User: The target is a putative snRNP Sm-like protein.

Target sequence: MQKPLTVLNQTINRPVIVELKAGREYRGILDGYDPHMNLVLKNAEELVNNEVVRKLDLTIVRGDNVIYISP

Starting nanobody, with both chains numbered sequentially: QLQLVESGGGLVQAGGSLRLSCTASGSPGDMGWFRQGPGKEREFVAYISDDGDYAYYADSVKGRFTISRDNAKNTLYLQMNSLKSEDTAVYYCAAADPDDPVVDVWGKGTRVTVSS

Predicted structure:
Amino acid sequence: MQKPLTVLNQTINRPVIVELKAGREYRGILDGYDPHMNLVLKNAEELVNNEVVRKLDLTIVRGDNVIYISP
Amino acid sequence: QLQLVESGGGLVQAGGSLRLSCTASGSPGDMGWFRQGPGKEREFVAYISDDGDYAYYADSVKGRFTISRDNAKNTLYLQMNSLKSEDTAVYYCAAADPDDPVVDVWGKGTRVTVSS
């Protein structure tokens, strides 16, 4: 059995894809997380309509906007 | 556009305490503190939700640092206790614009030096 936070912990320092509401997507290295699915990402890219629109060396993605996370 | 100004950095002996402040020019969303030590990459320190009801900390600072905010003053705080030499860094305030799902607004930073 794996809880969602256990899966995130196993993904630390690995690439992730994060889908948010309104068609936003982030790709980056998972640097941290909390129980509310707020994510610390490094070397992240924000994609809208499959195009990179913002590069973020280090950011926090708000968990209340997250639809899914793909390790 | 939202602007962030940190203050409160300085020189402090190991075991001491210091309180950082960050004043925003508007009404920011979620806010956080990051830091960059000498020769290191910037790293996460602490995060607080826009209403102040939830905070999360990096493992390295849990139990020693407390993040808080005063939304009437648009001000973020970091209370740093039991400081260690490893806490020496430039500390950056960061925030999300209210409609932005991510943190992308940064202050210039305030330097904290912890001497042994």
């Amino acid at each position: 059995m794996q809880k969602p936070l256990t899966v995130l912990n196993q993904t630390i320092n690995r690439p992730v894809i994060v889908e948010l509401k309104a068609g936003r997507e982030y790709r980056g290295i998972l640097d941290g997380y909390d129980p509310h699915m707020n994510l610390v990402l490094k070397n992240a890219e924000e994609l809208v309509n499959n195009e990179v629109v913002r590069k973020l060396d280090l950011t926090i993605v708000r968990g209340d906007n997250v639809i899914y996370i793909s390790p | 556009q939202l602007q962030l100004v940190e203050s409160g950095g300085g020189l402090v002996q190991a075991g001491g305490s210091l309180r950082l402040s960050c004043t925003a020019s508007g009404s920011p969303g979620d806010m956080g503190w990051f830091r960059q030590g000498p020769g290191k990459e910037r790293e996460f320190v602490a995060y607080i939700s826009d209403d102040g009801d939830y905070a999360y900390y990096a493992d390295s600072v849990k139990g020693r640092f407390t993040i808080s905010r005063d939304n009437a003053k648009n001000t973020l705080y970091l209370q740093m206790n039991s400081l260690k030499s490893e806490d020496t860094a430039v500390y950056y305030c960061a925030a999300a614009d209210p409609d932005d799902p991510v943190v992308d607004v940064w202050g210039k930073g305030t330097r904290v030096t912890v001497s042994s």

Advisor: Every structure here is modelled, so each effect on binding is a prediction rather than a measurement.

User: Binder Y56 rests against target Y33, D34 and P35, hydrogen-bonding to the Y33 backbone. Does Y56R weaken predicted binding?

Advisor: Yes, it comes out weaker, and the start remains the running best. Arginine has no reliable placement; a flexible, charged side chain may suit this patch poorly.

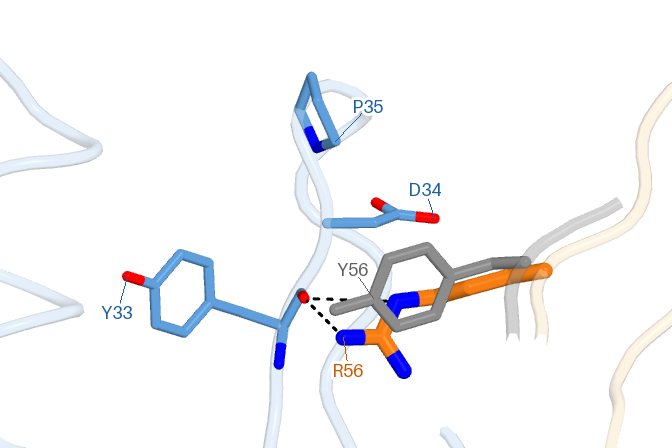
Y56R near target Y33, D34 and P35, with the old side chain gray, the new one orange and target residues blue. In every panel, a dashed line is a polar contact in that particular model; the text goes by what most predictions agree on, which may be fewer bonds.

User: Binder Y47 touches target N38 and I60. True or false: Y47W would boost predicted affinity.

Advisor: False; it stays about level, so tyrosine is kept. Tryptophan meets the same residues, and its larger ring apparently adds little.

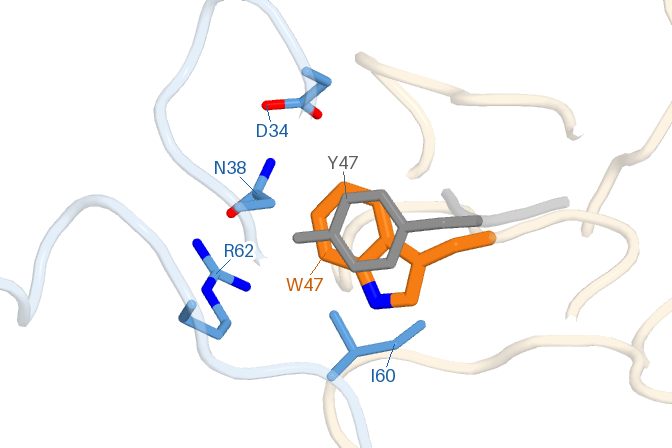
Y47W near target D34, N38, I60 and R62.

User: Binder Y54 contacts target D34 and H36, hydrogen-bonding to D34. Predict the consequence of Y54E for target engagement.

Advisor: Probably weaker engagement, so the edit is dropped. The pose is uncertain, but glutamate would bring a negative charge toward the acidic D34, likely causing repulsion.

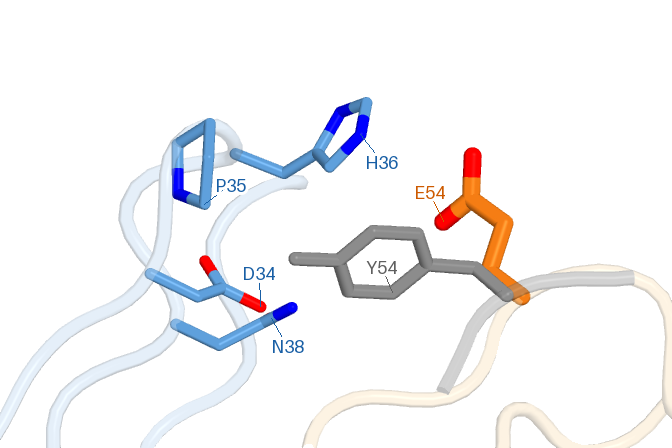
Y54E near target D34, P35, H36 and N38.

User: Binder D100 forms a salt bridge with target R54. Does D100N make a weaker binder in the model?

Advisor: No, predicted binding is essentially unchanged, and the running best stands. A backbone hydrogen bond to target R62 appears, perhaps offsetting the lost bridge, while binder D104 loses contact with target L56.

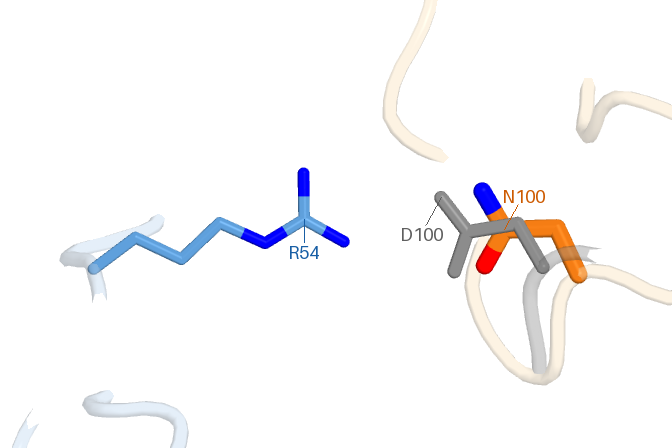
D100N near target R54.

User: Binder D104 forms a salt bridge with target R54 and touches target L56. True or false: D104F would raise computed affinity.

Advisor: False; it falls, and aspartate stays. No dependable pose emerges, but phenylalanine cannot pair with arginine's charge, which may explain the loss.

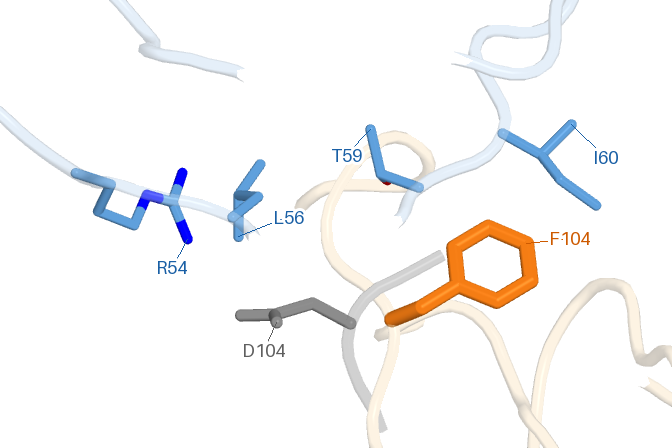
D104F near target R54, L56, T59 and I60.

User: What is predicted for D104W, which replaces that same partner of target R54 and L56?

Advisor: Probably weaker engagement, so this candidate is set aside. Its contacts are unresolved, though more aromatic surface seems no substitute for the salt bridge.

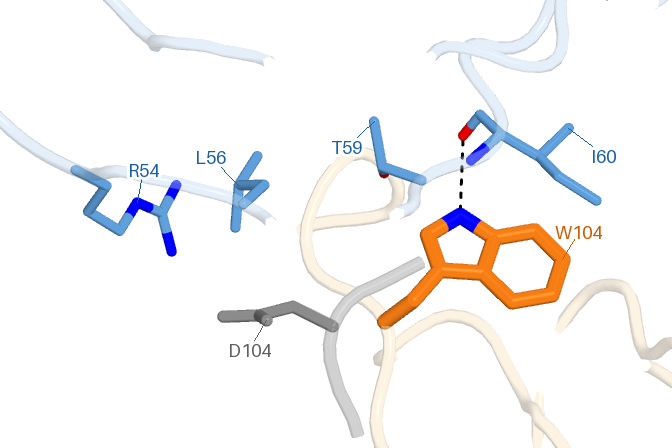
D104W near target R54, L56, T59 and I60.

User: Binder V102 sits against target Y26 and V61. Is V102L expected to weaken binding?

Advisor: Yes, and valine is retained. The model cannot place this candidate with confidence. Leucine is also hydrophobic, so its extra length or different branching may be the problem.

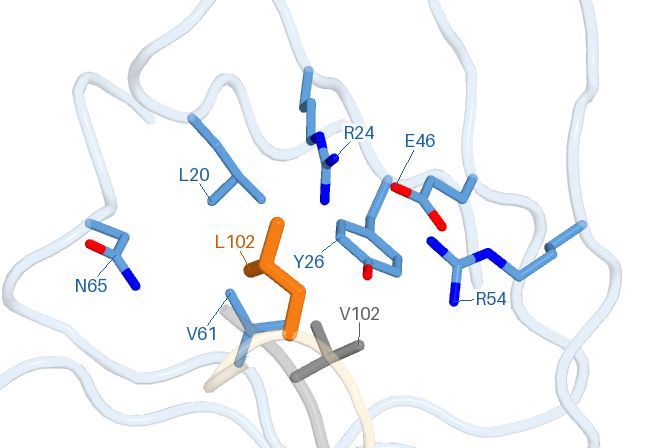
V102L among target L20, R24, Y26 and V61.

User: Binder P101 touches target L20, R24 and N65, and shares a backbone hydrogen bond with target R62. True or false: P101I would boost modelled affinity.

Advisor: False; it goes down, so proline stays. The new contacts are uncertain. Proline's ring restricts the backbone and may hold this loop in shape for pairing with the target.

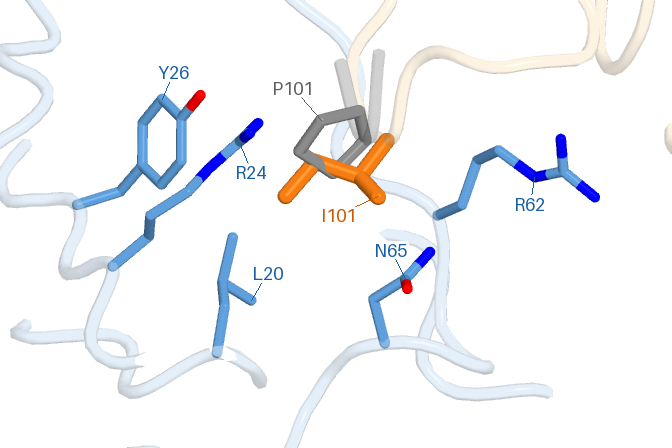
P101I among target L20, R24, R62 and N65.

User: Back at the binder valine touching target Y26 and V61, predict the effect of V102W.

Advisor: Probably weaker engagement, leaving the running best unchanged. No trustworthy pose results, but together with leucine, this suggests a site with little room beyond valine.

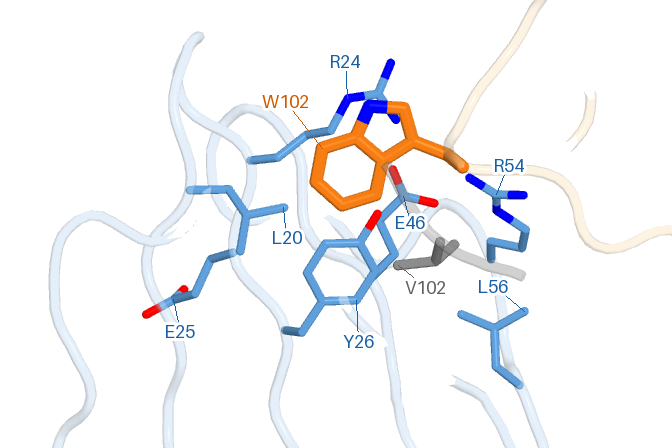
V102W laid onto the earlier design's pose, near target L20, R24, Y26 and L56.

User: Does Y56L, replacing the binder ring against target Y33, D34 and P35, weaken predicted binding?

Advisor: No, it is about the same, and the edit is not adopted. Leucine touches only D34 and lacks the hydrogen bond to Y33. That bond therefore seems dispensable, and arginine's poorer showing may reflect its charge or length.

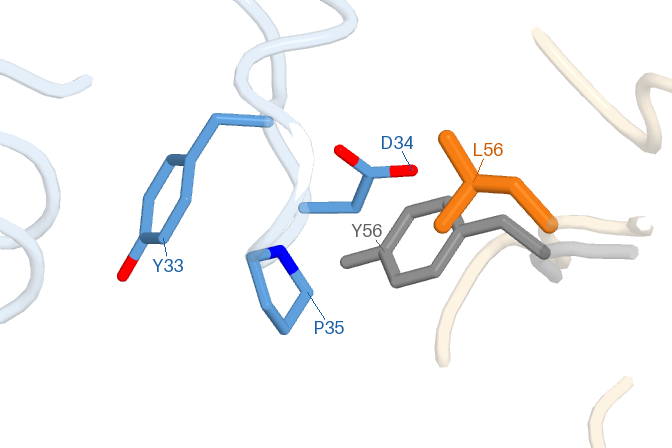
Y56L near target Y33, D34 and P35.

User: Binder D100 pairs with target R54. True or false: D100E would increase predicted affinity.

Advisor: False; it stays roughly level, and aspartate remains. The longer glutamate bridges to both target R24 and R54, while binder D104 loses target L56. These changes may cancel, or the added bridge may be worth little.

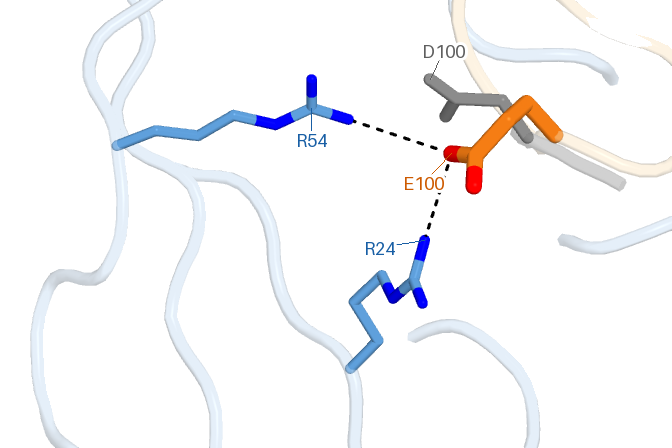
D100E near target R24 and R54.

User: Binder Y54 hydrogen-bonds to target D34 and lies against it and H36. What is the predicted consequence of Y54R?

Advisor: Probably stronger engagement, making this candidate the running best. The arginine touches H36 but loses the D34 contacts. Attraction toward that nearby acid would fit glutamate's opposite effect, but no salt bridge appears, so the contacts do not explain the gain.

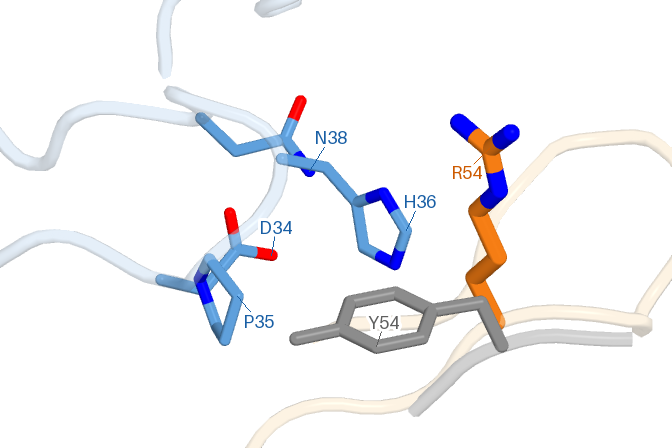
Y54R near target D34, P35, H36 and N38.

User: Binder D104 still pairs with target R54 and touches target L56. Does adding D104Q weaken computed binding?

Advisor: Yes, so it is not carried forward. The pose is unreliable. Glutamine is polar but neutral, and its sharing the aromatics' fate suggests that the negative charge matters here.

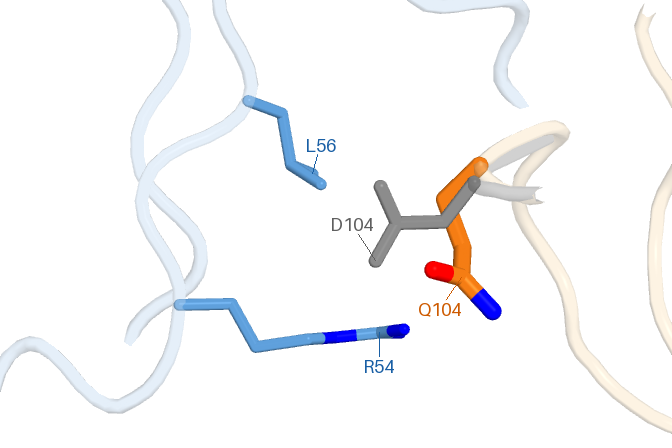
D104Q near target R54 and L56.

User: Binder P101 now touches target L20 and keeps its backbone bond with target R62. True or false: P101Q would improve predicted affinity.

Advisor: False; it drops, and proline is kept. The model settles on no convincing arrangement. Both polar and hydrophobic replacements fare worse, pointing to proline's shape as the likely requirement.

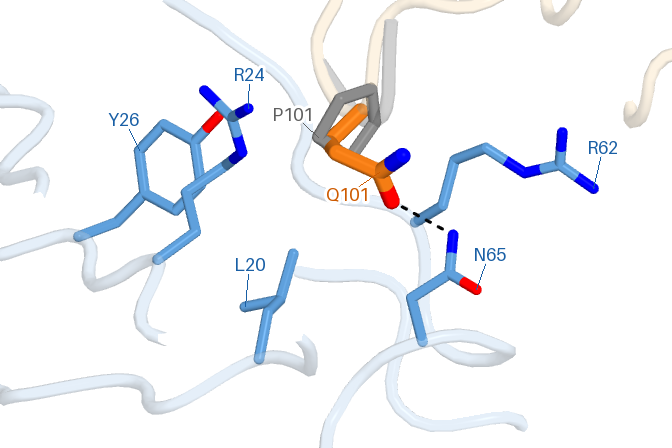
P101Q among target L20, R24, R62 and N65.

User: Binder D100 pairs with target R54 but also lies near the like-charged target E46. Predict how D100R affects engagement.

Advisor: It probably weakens, so the running best holds. The contacts cannot be assigned reliably, but repulsion from target R54 and R24 may outweigh any attraction to E46. That would fit the tolerance for neutral and acidic replacements.

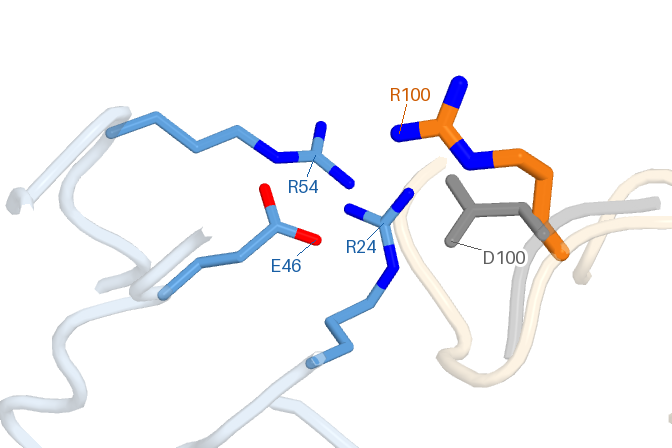
D100R near target R24, E46 and R54.

User: Binder A96 makes no consistent contact with the target. Does A96M weaken predicted binding?

Advisor: No, it strengthens it, and the running best now carries Y54R and A96M. Methionine reaches target I60 and R62, while binder V102 gains contact with target L56. The longer nonpolar side chain probably fills space that alanine leaves empty.

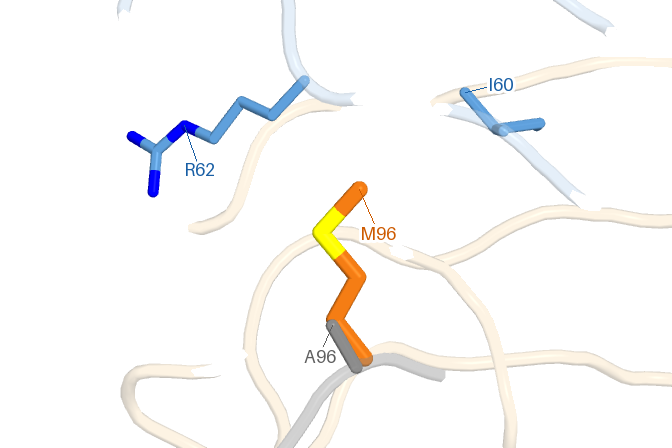
A96M near target I60 and R62.

User: Binder R54 now touches and hydrogen-bonds to target H36. True or false: R54Y would boost computed affinity.

Advisor: True, it rises, and this candidate becomes the running best. Tyrosine regains its hydrogen bond to target D34 and lies against D34 and H36, while binder Y56 loses its bond and packing with target Y33. The earlier preference for arginine is reversed. M96 may alter how the binder sits, or the predictions may simply vary; the contacts do not settle it.

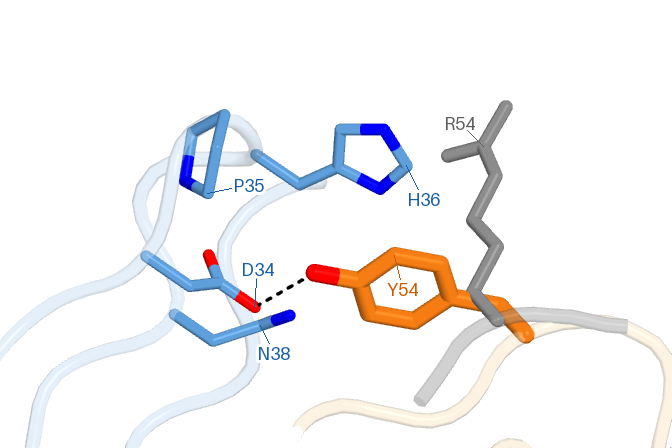
R54Y near target D34, P35, H36 and N38.

User: Which design is best overall?

Advisor: The best design is: QLQLVESGGGLVQAGGSLRLSCTASGSPGDMGWFRQGPGKEREFVAYISDDGDYAYYADSVKGRFTISRDNAKNTLYLQMNSLKSEDTAVYYCAAMDPDDPVVDVWGKGTRVTVSS

With position 54 restored, it differs from the start only by A96M. Its predicted binding is far better, though the modelled interface is only moderately confident.

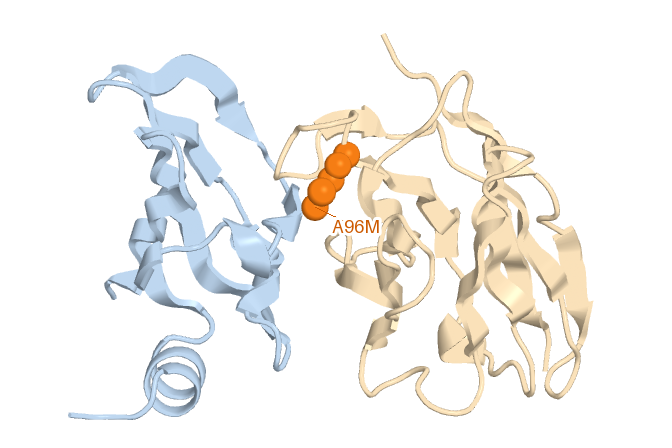
The final complex, with the target pale blue, the binder pale orange and the A96M side chain as orange spheres.

User: What does this target want from a binder?

Advisor: The predictions favor hydrophobic cover over the target strand bearing L58 and I60. Binder F34, F44, Y47 and W106 supply it, and methionine at 96 extends it across I60 and R62. Among those aromatics, only Y47 is varied, and tryptophan brings no gain.

Binder P101 and V103 pair their backbones with target R62 and I60. In that binder loop, the predictions favor proline at 101, compact valine at 102 and aspartate at 104 facing target R54. Binder D30 and D50 also form salt bridges with target R62, and binder E41 with target K42, though their worth is untested.

Other binder positions allow more choice: 100 accepts aspartate, glutamate or asparagine, 56 accepts tyrosine or leucine, and 54 prefers tyrosine to arginine once M96 is present. The edits to avoid, by these predictions, are arginine at 56 or 100, glutamate at 54, replacing P101, enlarging V102 and removing the charge of D104.